# Designing a nanobody against Gar1

The target is the archaeal H/ACA RNA-protein complex protein Gar1.

Target sequence: MKTVGVLTAISRRGELIVKLKEEYRGEKVAFDFRGTPVGEVRRVTGPVNSPYLILRCLLKDPNQLNRLLGRELFLGPESVKRRRVRRKLKESERDGRRRL

Starting nanobody, numbered sequentially along the chain: EVQLVESGGGLVRAGGSLRLSCAASLRSPDIIIYIFGWFRQDPGKEREFVAAIGLYTDYTSYPDSVKGRFTISKDNARNAVYLQMNNLKPEDTAVYYCAVEAYNLLLGKDEEYWGQGTQVTVSS

Folding the sequences together gives this model.
Amino acid sequence: MKTVGVLTAISRRGELIVKLKEEYRGEKVAFDFRGTPVGEVRRVTGPVNSPYLILRCLLKDPNQLNRLLGRELFLGPESVKRRRVRRKLKESERDGRRRL
Amino acid sequence: EVQLVESGGGLVRAGGSLRLSCAASLRSPDIIIYIFGWFRQDPGKEREFVAAIGLYTDYTSYPDSVKGRFTISKDNARNAVYLQMNNLKPEDTAVYYCAVEAYNLLLGKDEEYWGQGTQVTVSS
């Protein structure tokens, strides 16, 4: 499933404010619908289930940026999951280890 | 750095089909490939765009010359893309290049990488 957020605002310093509709999975870059990078994630704030992402703007054209206000942006790639490490560590204790 | 390996080119009769493959290998976690594309070039002519796909958006783009005959697809698990070419015509004869657009997180810059090309020849 693709992680989607909405560009809700641009800060006075030119940061992109993106509201996600789902939890943040560690994606580093936001893309427009054509797949072109528009922002790099710097901070995450707000509720875990629907956070705001604060992005450094990557667009050089101010007109292109203004056309994206209110539009969906696509996040990627997800952070690497740690499922395979659990098999390697099964000989040690699972007690106190991150789930799955 | 990104290394691209193309395969699937060859000789085919007009009306036939070929499927090109392009696999990318990455040396660094700081490089994010975000668009795969296919281009083609005849000797003495400018390189022509053939197809592109966005890895995180599924957006695809084709020029009118191949629309309806060529289909780009991706396999994110293999970090690979494919170009299915149907109803091939002699004018499709060219060297086909895989290319990627990538974002370098460390440098904060876009980077472009190209494969070596694979020959496609369509005989009448």

All structures here are computed, so every effect on binding is a prediction and not a measurement.

## The CDR1 and CDR2 contacts

The first candidate carries the binder edits Ile32Trp + Tyr34Trp + Asp58Ser + Gly108Lys. In the starting design, Ile32 rests on Gar1 Pro77, and Tyr34 on Gar1 Phe31, Thr36 and Pro37. Asp58 forms a salt bridge with Gar1 Lys2, while Gly108 grazes Gar1 Arg56. Predicted affinity falls sharply, and no reliable binding geometry emerges. Added bulk, the loss of an acid and a positive charge near arginine could all contribute.

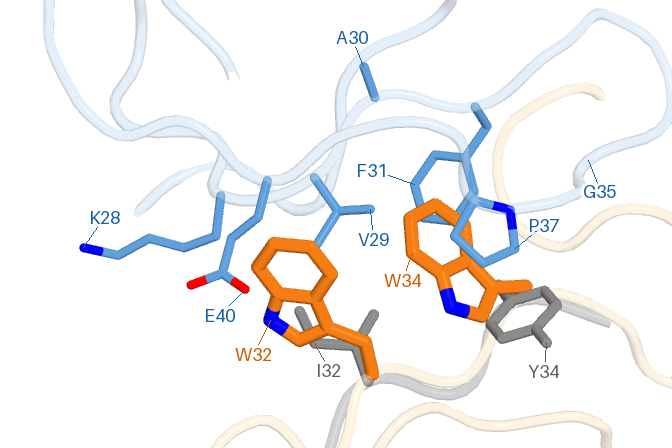
Tyr34Trp and Ile32Trp are overlaid on the earlier pose near Gar1 Phe31 and Pro37, with old side chains gray, new ones orange and target residues blue. Only one of the repeated predictions is pictured each time, with dashes for its possible hydrogen bonds; some don't hold up in repeat predictions, and the text doesn't count them.

Next comes Pro29Ser + Thr57Ser. Binder Pro29 has no lasting target contact, whereas Thr57 hydrogen-bonds to the backbone of Gar1 Phe33 and lies against Gar1 Phe33, Gly35 and Phe74. This candidate comes out behind the starting design in the prediction. In a shifted pose, Ser57 keeps the backbone bond and both phenylalanine contacts, and also bonds to the backbone of Gar1 Gly35. These contacts do not explain the decline.

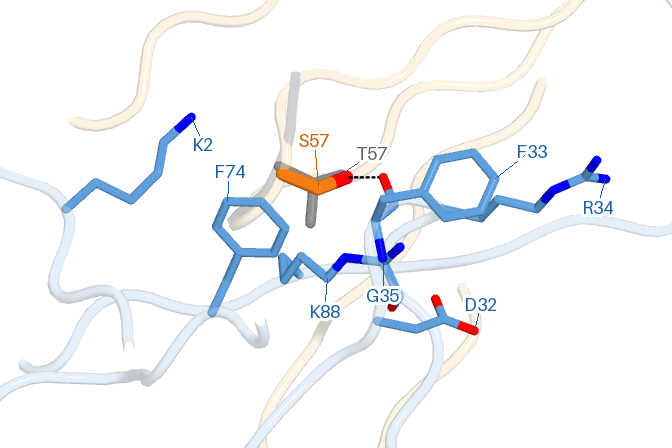
Thr57Ser appears beside Gar1 Phe33, Gly35 and Phe74, with the old binder overlaid on the new pose.

Ile35Lys changes only a CDR1 residue that sits against Gar1 Gly35. The edit is predicted to improve binding and becomes part of the running best. Lys35 keeps that contact and hydrogen-bonds to the backbone of Gar1 Arg34, suggesting that a long side chain with a donor at its tip suits this loop. The pose also shifts, separating binder Tyr34 from Gar1 Thr36 and binder Tyr59 from Gar1 Phe33, so the bond may not be the whole reason.

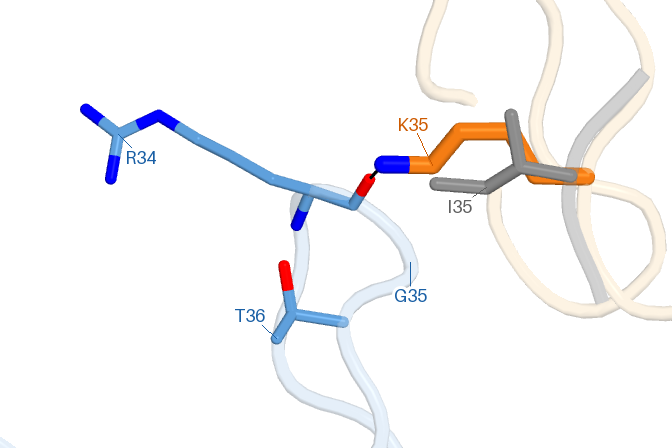
Ile35Lys is shown with Gar1 Arg34, Gly35 and Thr36.

Tyr34Asn + Tyr56Trp + Asp58Gly + Tyr59Asn alters both loops. Binder Tyr34 touches Gar1 Phe31 and Pro37, and Tyr56 covers Gar1 Phe31, Gly76 and Pro77. Asp58 pairs with Gar1 Lys2, and Tyr59 leans on Gar1 Arg34. The result is a poorer predicted binder. It docks differently, with Asn34 bonding to Gar1 Thr45, Trp56 lying on Gar1 Gly46 and Pro47, and Gly58 and Asn59 disengaged. The replaced side chains probably help to specify the original orientation.

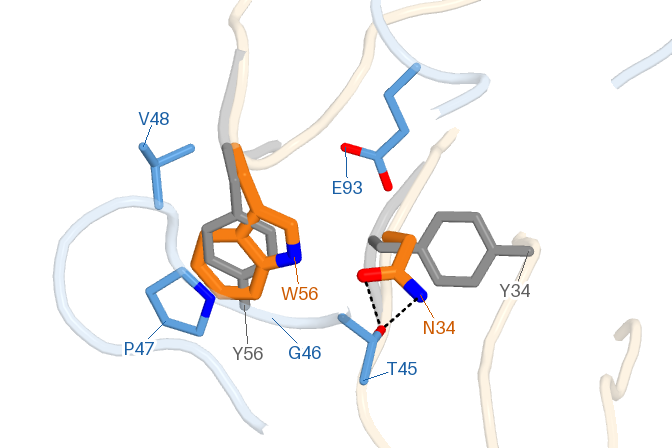
Tyr56Trp and Tyr34Asn appear near Gar1 Thr45, Gly46 and Pro47, with the old binder placed on the new pose.

In Ile32Val + Tyr34Trp + Thr57Val + Leu105Pro, the CDR1 edits affect contacts with Gar1 Pro77, Phe31 and Pro37. Binder Thr57 holds the backbone of Gar1 Phe33, and Leu105 in CDR3 rests against Gar1 Lys28 and Glu40. Predicted affinity decreases greatly, and the nanobody cannot be placed with confidence. Valine lacks threonine's hydroxyl and proline restricts the backbone, both plausible costs, but neither is isolated here.

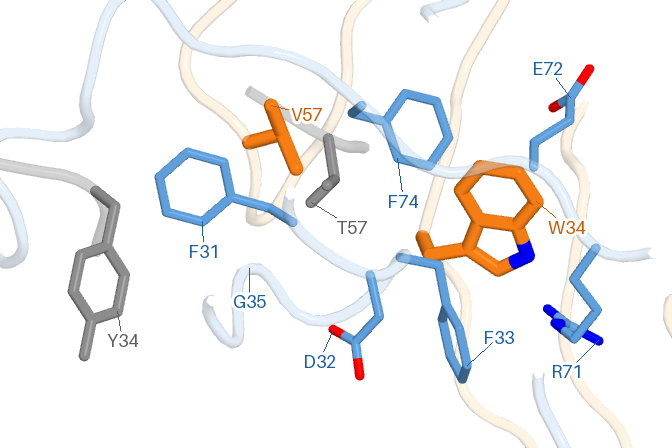
Thr57Val and Tyr34Trp are drawn with Gar1 Phe31, Phe33 and Phe74.

Thr57Gly removes just the CDR2 side chain that nestles against Gar1 Phe33 and Phe74, at the site of the backbone hydrogen bond. This candidate comes out far behind in the prediction. No dependable pose remains, and this time a single position is responsible. Glycine probably gives up both packing and hydrogen bonding while making the loop more flexible.

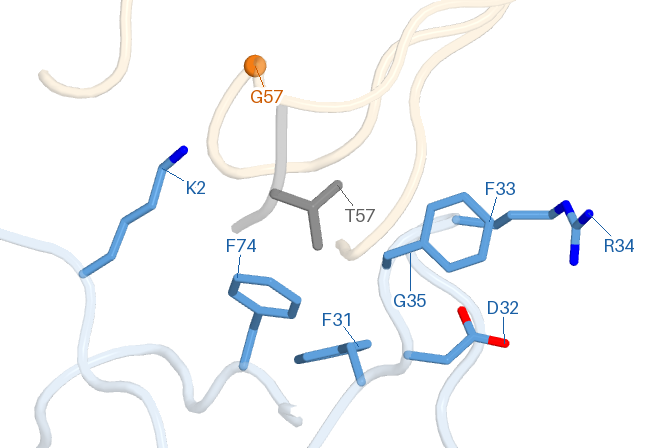
Thr57Gly is superimposed on the earlier pose beside Gar1 Phe33 and Phe74.

## CDR3 and the margins of the interface

Gly54Ala + Glu101Phe changes a CDR2 residue and a CDR3 residue, neither in steady contact with Gar1. Predicted affinity rises, and both edits join Lys35 in the running best. Ala54 only brushes Gar1 Arg34 and Gly35, and Phe101 has no regular partner. As the pose shifts, binder Tyr59 regains Gar1 Phe33, while Lys35 loses its hydrogen bond and close packing. An indirect effect on loop shape is possible, but the contacts offer no clear explanation.

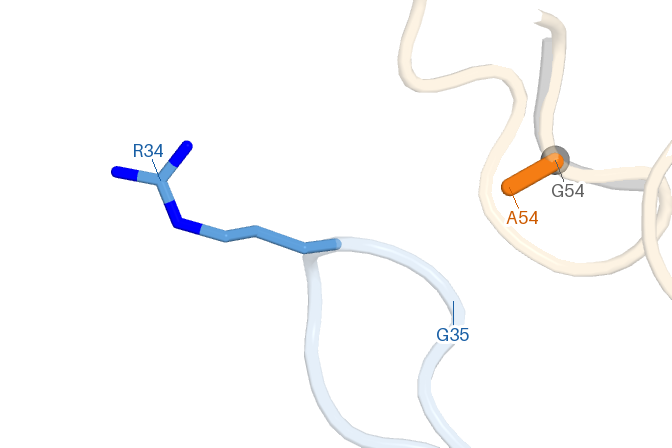
Gly54Ala is shown beside Gar1 Arg34 and Gly35.

Tyr103Glu + Leu105Ile lies wholly in CDR3. Binder Tyr103 fits against Gar1 Val29, Glu40 and Leu58 and hydrogen-bonds to Gar1 Glu40 and Arg56, while Leu105 meets Gar1 Lys28 and Glu40. The pair is predicted to impair binding severely, leaving no well-defined complex. Glutamate would remove a ring from nonpolar neighbors and bring negative charge near Gar1 Glu40, although isoleucine's different branching may also matter.

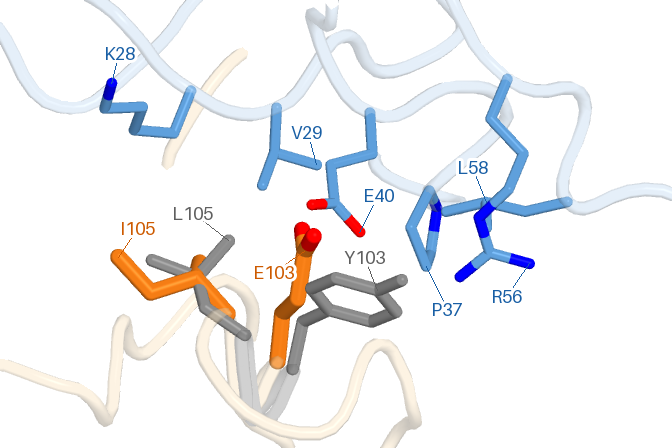
Tyr103Glu and Leu105Ile are overlaid on the earlier pose near Gar1 Lys28, Glu40, Arg56 and Leu58.

The next candidate is Ile32Thr + Tyr34Trp + Lys35Pro + Tyr103Asp. Binder Ile32 and Tyr34 together cover Gar1 Pro77, Phe31 and Pro37, Lys35 skims Gar1 Arg34 and Gly35, and Tyr103 bonds to Gar1 Glu40 and Arg56. It is a much poorer predicted binder, with no trustworthy placement. An acid again replaces Tyr103, and proline may distort CDR1. Every candidate containing Trp34 fares badly, but always with other edits that could account for it.

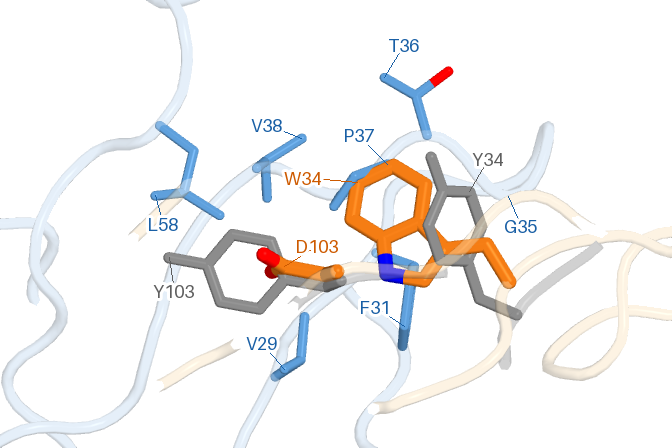
Tyr103Asp and Tyr34Trp are set on the earlier pose near Gar1 Val29, Phe31, Pro37 and Leu58.

Thr57Ser + Tyr103Trp + Gly108Leu + Asp110Phe revisits the binder residues that bond to Gar1 Phe33, Glu40 and Arg56. In the running best, the backbone of Gly108 also bonds to Gar1 Arg56, and Asp110 lightly touches Gar1 Pro37. Predicted affinity falls steeply. Ser57 preserves the phenylalanine contacts, Phe110 settles on Gar1 Pro37 and Lys35 regains Gar1 Gly35. However, Trp103 retains only Gar1 Leu58, and Leu108 lacks the backbone bond, so the disrupted polar contacts of CDR3 are a likely cause.

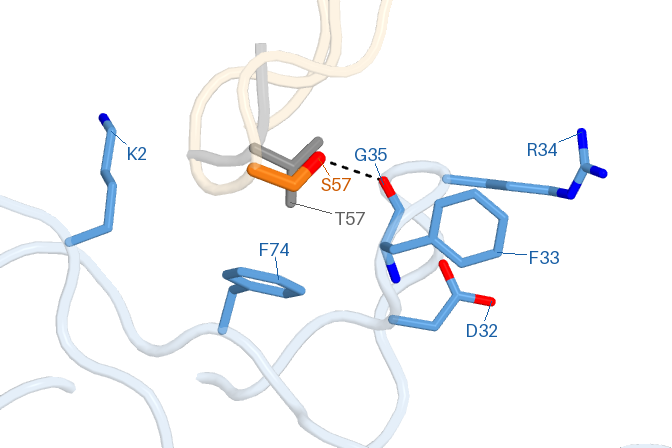
Thr57Ser is drawn with Gar1 Lys2, Phe33 and Phe74.

Tyr56Asp + Tyr59Lys puts charges into CDR2, where Tyr56 lies over Gar1 Phe31, Gly76 and Pro77, and Tyr59 over Gar1 Phe33 and Arg34. The prediction puts this candidate far behind, without a credible pose. Aspartate is probably costly to bury against a nonpolar patch, and lysine may be repelled by Gar1 Arg34.

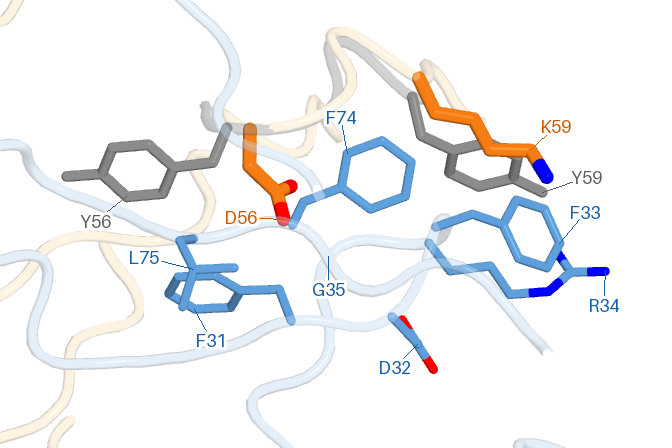
Tyr56Asp and Tyr59Lys are superimposed on the earlier pose near Gar1 Phe31, Phe33 and Arg34.

In Phe36Met + Leu55Arg + Lys109Glu + Asp110Asn, binder Asp110 just reaches Gar1 Pro37, and the other residues have no persistent target contact. Predicted affinity increases, and the whole set enters the running best. The new residues engage Gar1 no more than the old ones, but binder Lys35 now hydrogen-bonds to Gar1 Thr36 and the backbone of Gar1 Arg34. The edits may help to position that lysine, though none can be credited individually.

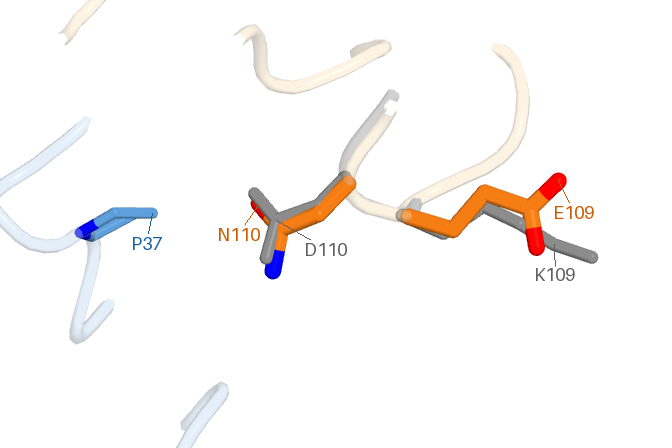
Asp110Asn and Lys109Glu are shown with Gar1 Pro37.

## CDR2 and the phenylalanines of Gar1

Tyr56Val + Asp58Tyr replaces the binder's ring over Gar1 Phe31, Gly76 and Pro77, along with the acid paired with Gar1 Lys2. These edits are predicted to impair binding. Val56 touches Gar1 Phe31, Phe74 and Gly76 but misses Pro77, Tyr58 finds no stable partner, and binder Lys35 loses its hydrogen bonds. The missing polar contacts and the smaller side chain at position 56 may each play a part.

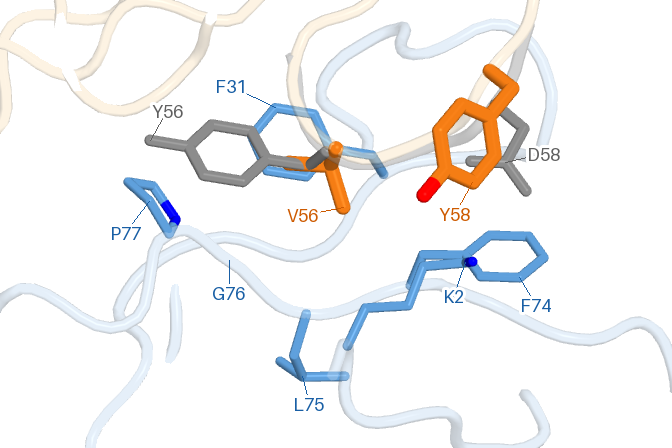
Tyr56Val and Asp58Tyr appear with Gar1 Lys2, Phe31, Phe74 and Pro77.

Thr57Met + Tyr59Asp changes the binder threonine beside Gar1 Phe33 and Phe74 and the tyrosine on Gar1 Phe33 and Arg34. Predicted affinity decreases by a wide margin. Met57 touches Gar1 Gly35 and Phe74 without making the backbone bond, and Asp59 keeps only Gar1 Arg34. Binder Lys35 also loses its bonds, and Tyr56 leaves Gar1 Gly76. Losing hold of Gar1 Phe33 plausibly loosens the neighboring contacts.

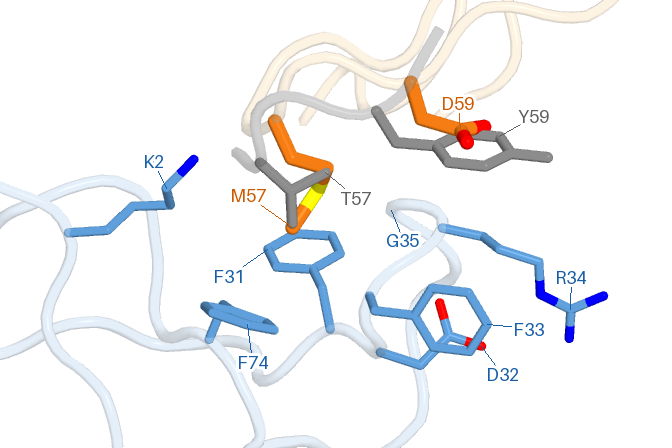
Thr57Met and Tyr59Asp are drawn near Gar1 Phe33, Arg34, Gly35 and Phe74.

Asp30Gly + Thr57Ser combines a CDR1 position lacking steady contact with the threonine that bonds to Gar1 Phe33. Predicted affinity is essentially unchanged, and the running best stays as it is. Ser57 keeps the bond and the packing, suggesting that a small hydroxyl side chain can suffice in this setting. A shift in pose brings binder Ile32 onto Gar1 Val29 and Lys35 onto Gar1 Gly35, while breaking the bonds from Lys35 to Gar1 Thr36 and from Tyr103 to Gar1 Arg56.

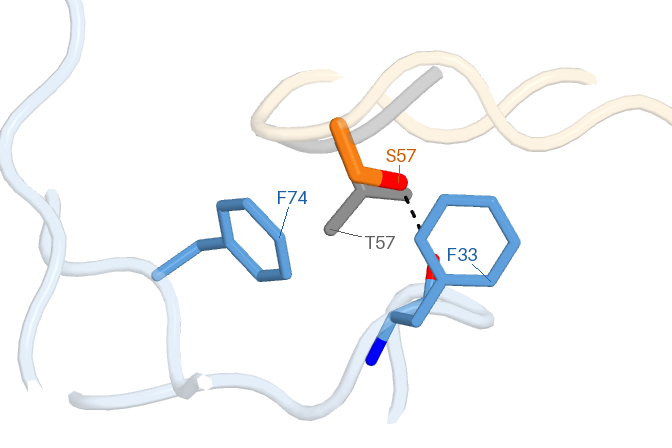
Thr57Ser is shown beside Gar1 Phe33 and Phe74, with the old binder superimposed on the new pose.

## The binder's tyrosines and their neighbors

Tyr34Lys + Tyr59Phe + Tyr103Val + Leu105Phe spans all three CDRs. Binder Tyr34 contacts Gar1 Phe31 and Pro37, and Tyr59 contacts Gar1 Phe33 and Arg34. Tyr103 and Leu105 share the patch around Gar1 Glu40. This is a far poorer predicted binder, and its position on Gar1 is unresolved. Losing the rings at positions 34 and 103 seems the likeliest cause, though the edits cannot be separated.

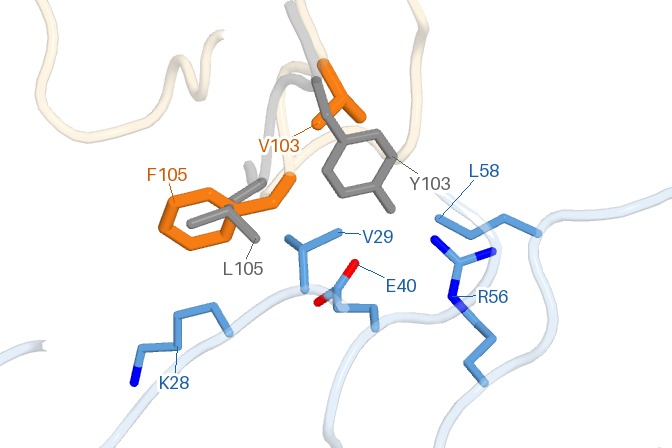
Leu105Phe and Tyr103Val are overlaid on the earlier pose near Gar1 Lys28, Val29, Glu40 and Arg56.

Tyr34Phe + Gly108Asp removes the hydroxyl from the binder ring on Gar1 Phe31 and Pro37, and adds an acid where glycine grazes Gar1 Arg56. Predicted affinity falls. Phe34 keeps the ring's contacts, and Asp108 forms a salt bridge with Gar1 Arg56 but also sits close to Gar1 Glu40. Binder Tyr103 loses that glutamate, and Lys35 loses Gar1 Thr36. Repulsion and the disturbed contacts probably outweigh the new salt bridge.

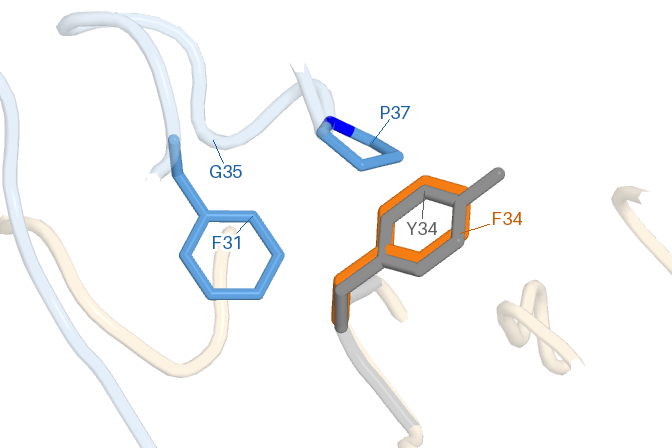
Tyr34Phe appears with Gar1 Phe31, Gly35 and Pro37.

Ile32Gly + Asp58Gly + Tyr59Phe + Asn110Leu alters the binder's packing against Gar1 Pro77, its salt bridge to Gar1 Lys2, its ring on Gar1 Phe33 and Arg34, and a faint contact with Gar1 Pro37. The combination is predicted to impair binding greatly. The nanobody adopts another pose, in which the Gly32 backbone bonds to Gar1 Thr45, Leu110 brushes Gar1 Arg43, and Gly58 and Phe59 have no steady partners. The glycines may remove contacts that keep the loops in register.

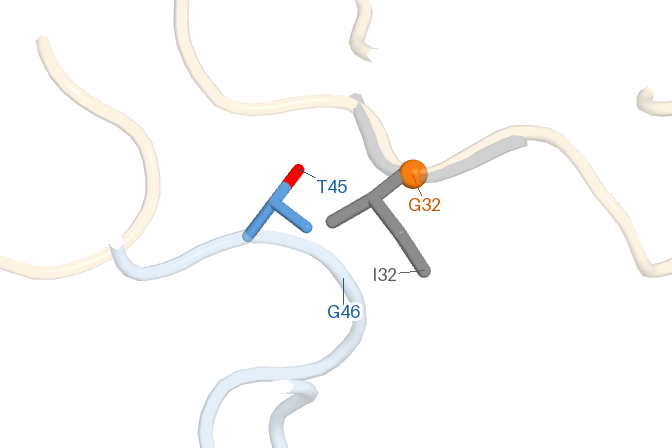
Ile32Gly is drawn near Gar1 Thr45 and Gly46, with the old binder overlaid on the new pose.

Tyr56His + Tyr103Trp exchanges the binder rings that face Gar1 Phe31, Gly76 and Pro77 on one side and Gar1 Val29, Glu40, Arg56 and Leu58 on the other. The candidate comes out behind in the prediction. His56 keeps the same partners. Trp103 bonds to Gar1 Glu40 and touches Gar1 Leu58 but gives up Gar1 Val29 and Arg56, while Lys35 loses Gar1 Thr36. Tyrosine may fit better because its hydroxyl both donates and accepts hydrogen bonds, whereas tryptophan's NH only donates, although His56 could also contribute.

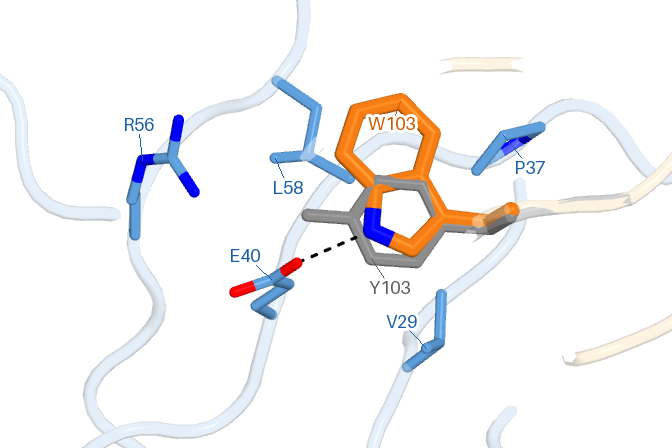
Tyr103Trp is shown among Gar1 Val29, Glu40, Arg56 and Leu58.

## The whole interface

The best design overall carries Ile35Lys + Phe36Met + Gly54Ala + Leu55Arg + Glu101Phe + Lys109Glu + Asp110Asn. It is a far better predicted binder than the starting nanobody, and its interface is modeled with confidence.

Final sequence: EVQLVESGGGLVRAGGSLRLSCAASLRSPDIIIYKMGWFRQDPGKEREFVAAIARYTDYTSYPDSVKGRFTISKDNARNAVYLQMNNLKPEDTAVYYCAVFAYNLLLGENEEYWGQGTQVTVSS

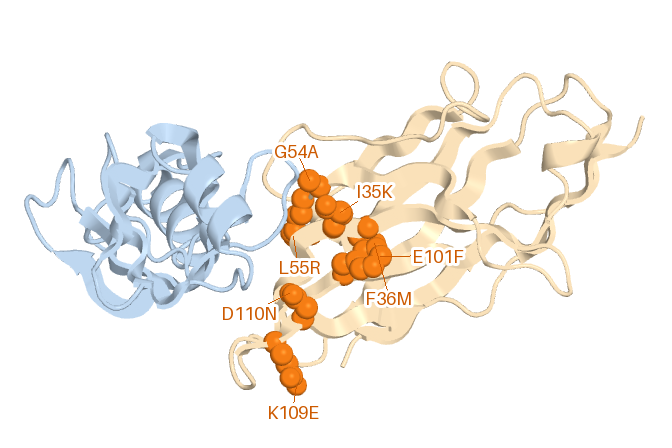
The whole final complex shows Gar1 in pale blue and the nanobody in pale orange, with side chains that differ from the start as orange spheres.

The predictions favor a binder that covers the nonpolar patches of Gar1 and hydrogen-bonds to its loop from Phe33 to Thr36. The clearest evidence, from single edits, concerns binder positions 35 and 57. At 35, lysine is preferred to isoleucine, probably because it can donate hydrogen bonds to that loop. Position 57 appears to need a small hydroxyl side chain beside Gar1 Phe33 and Phe74, with threonine the safer choice and serine tolerated in one combination.

Combined edits support keeping binder Tyr34 and Tyr56 around Gar1 Phe31, Tyr59 on Gar1 Phe33 and Arg34, and Tyr103 where it can both pack and bond to Gar1 Glu40 and Arg56. Aliphatic Ile32 on Gar1 Pro77, Leu105 on Gar1 Lys28 and Glu40, and acidic Asp58 beside Gar1 Lys2 complete the interface.

The predictions disfavor candidates that replace these tyrosines with charged or small residues, remove the hydroxyl at binder position 57, or put an acid at 108 near Gar1 Glu40. They favor preserving the aromatic core while adjusting the residues around it, including some that hardly touch the target.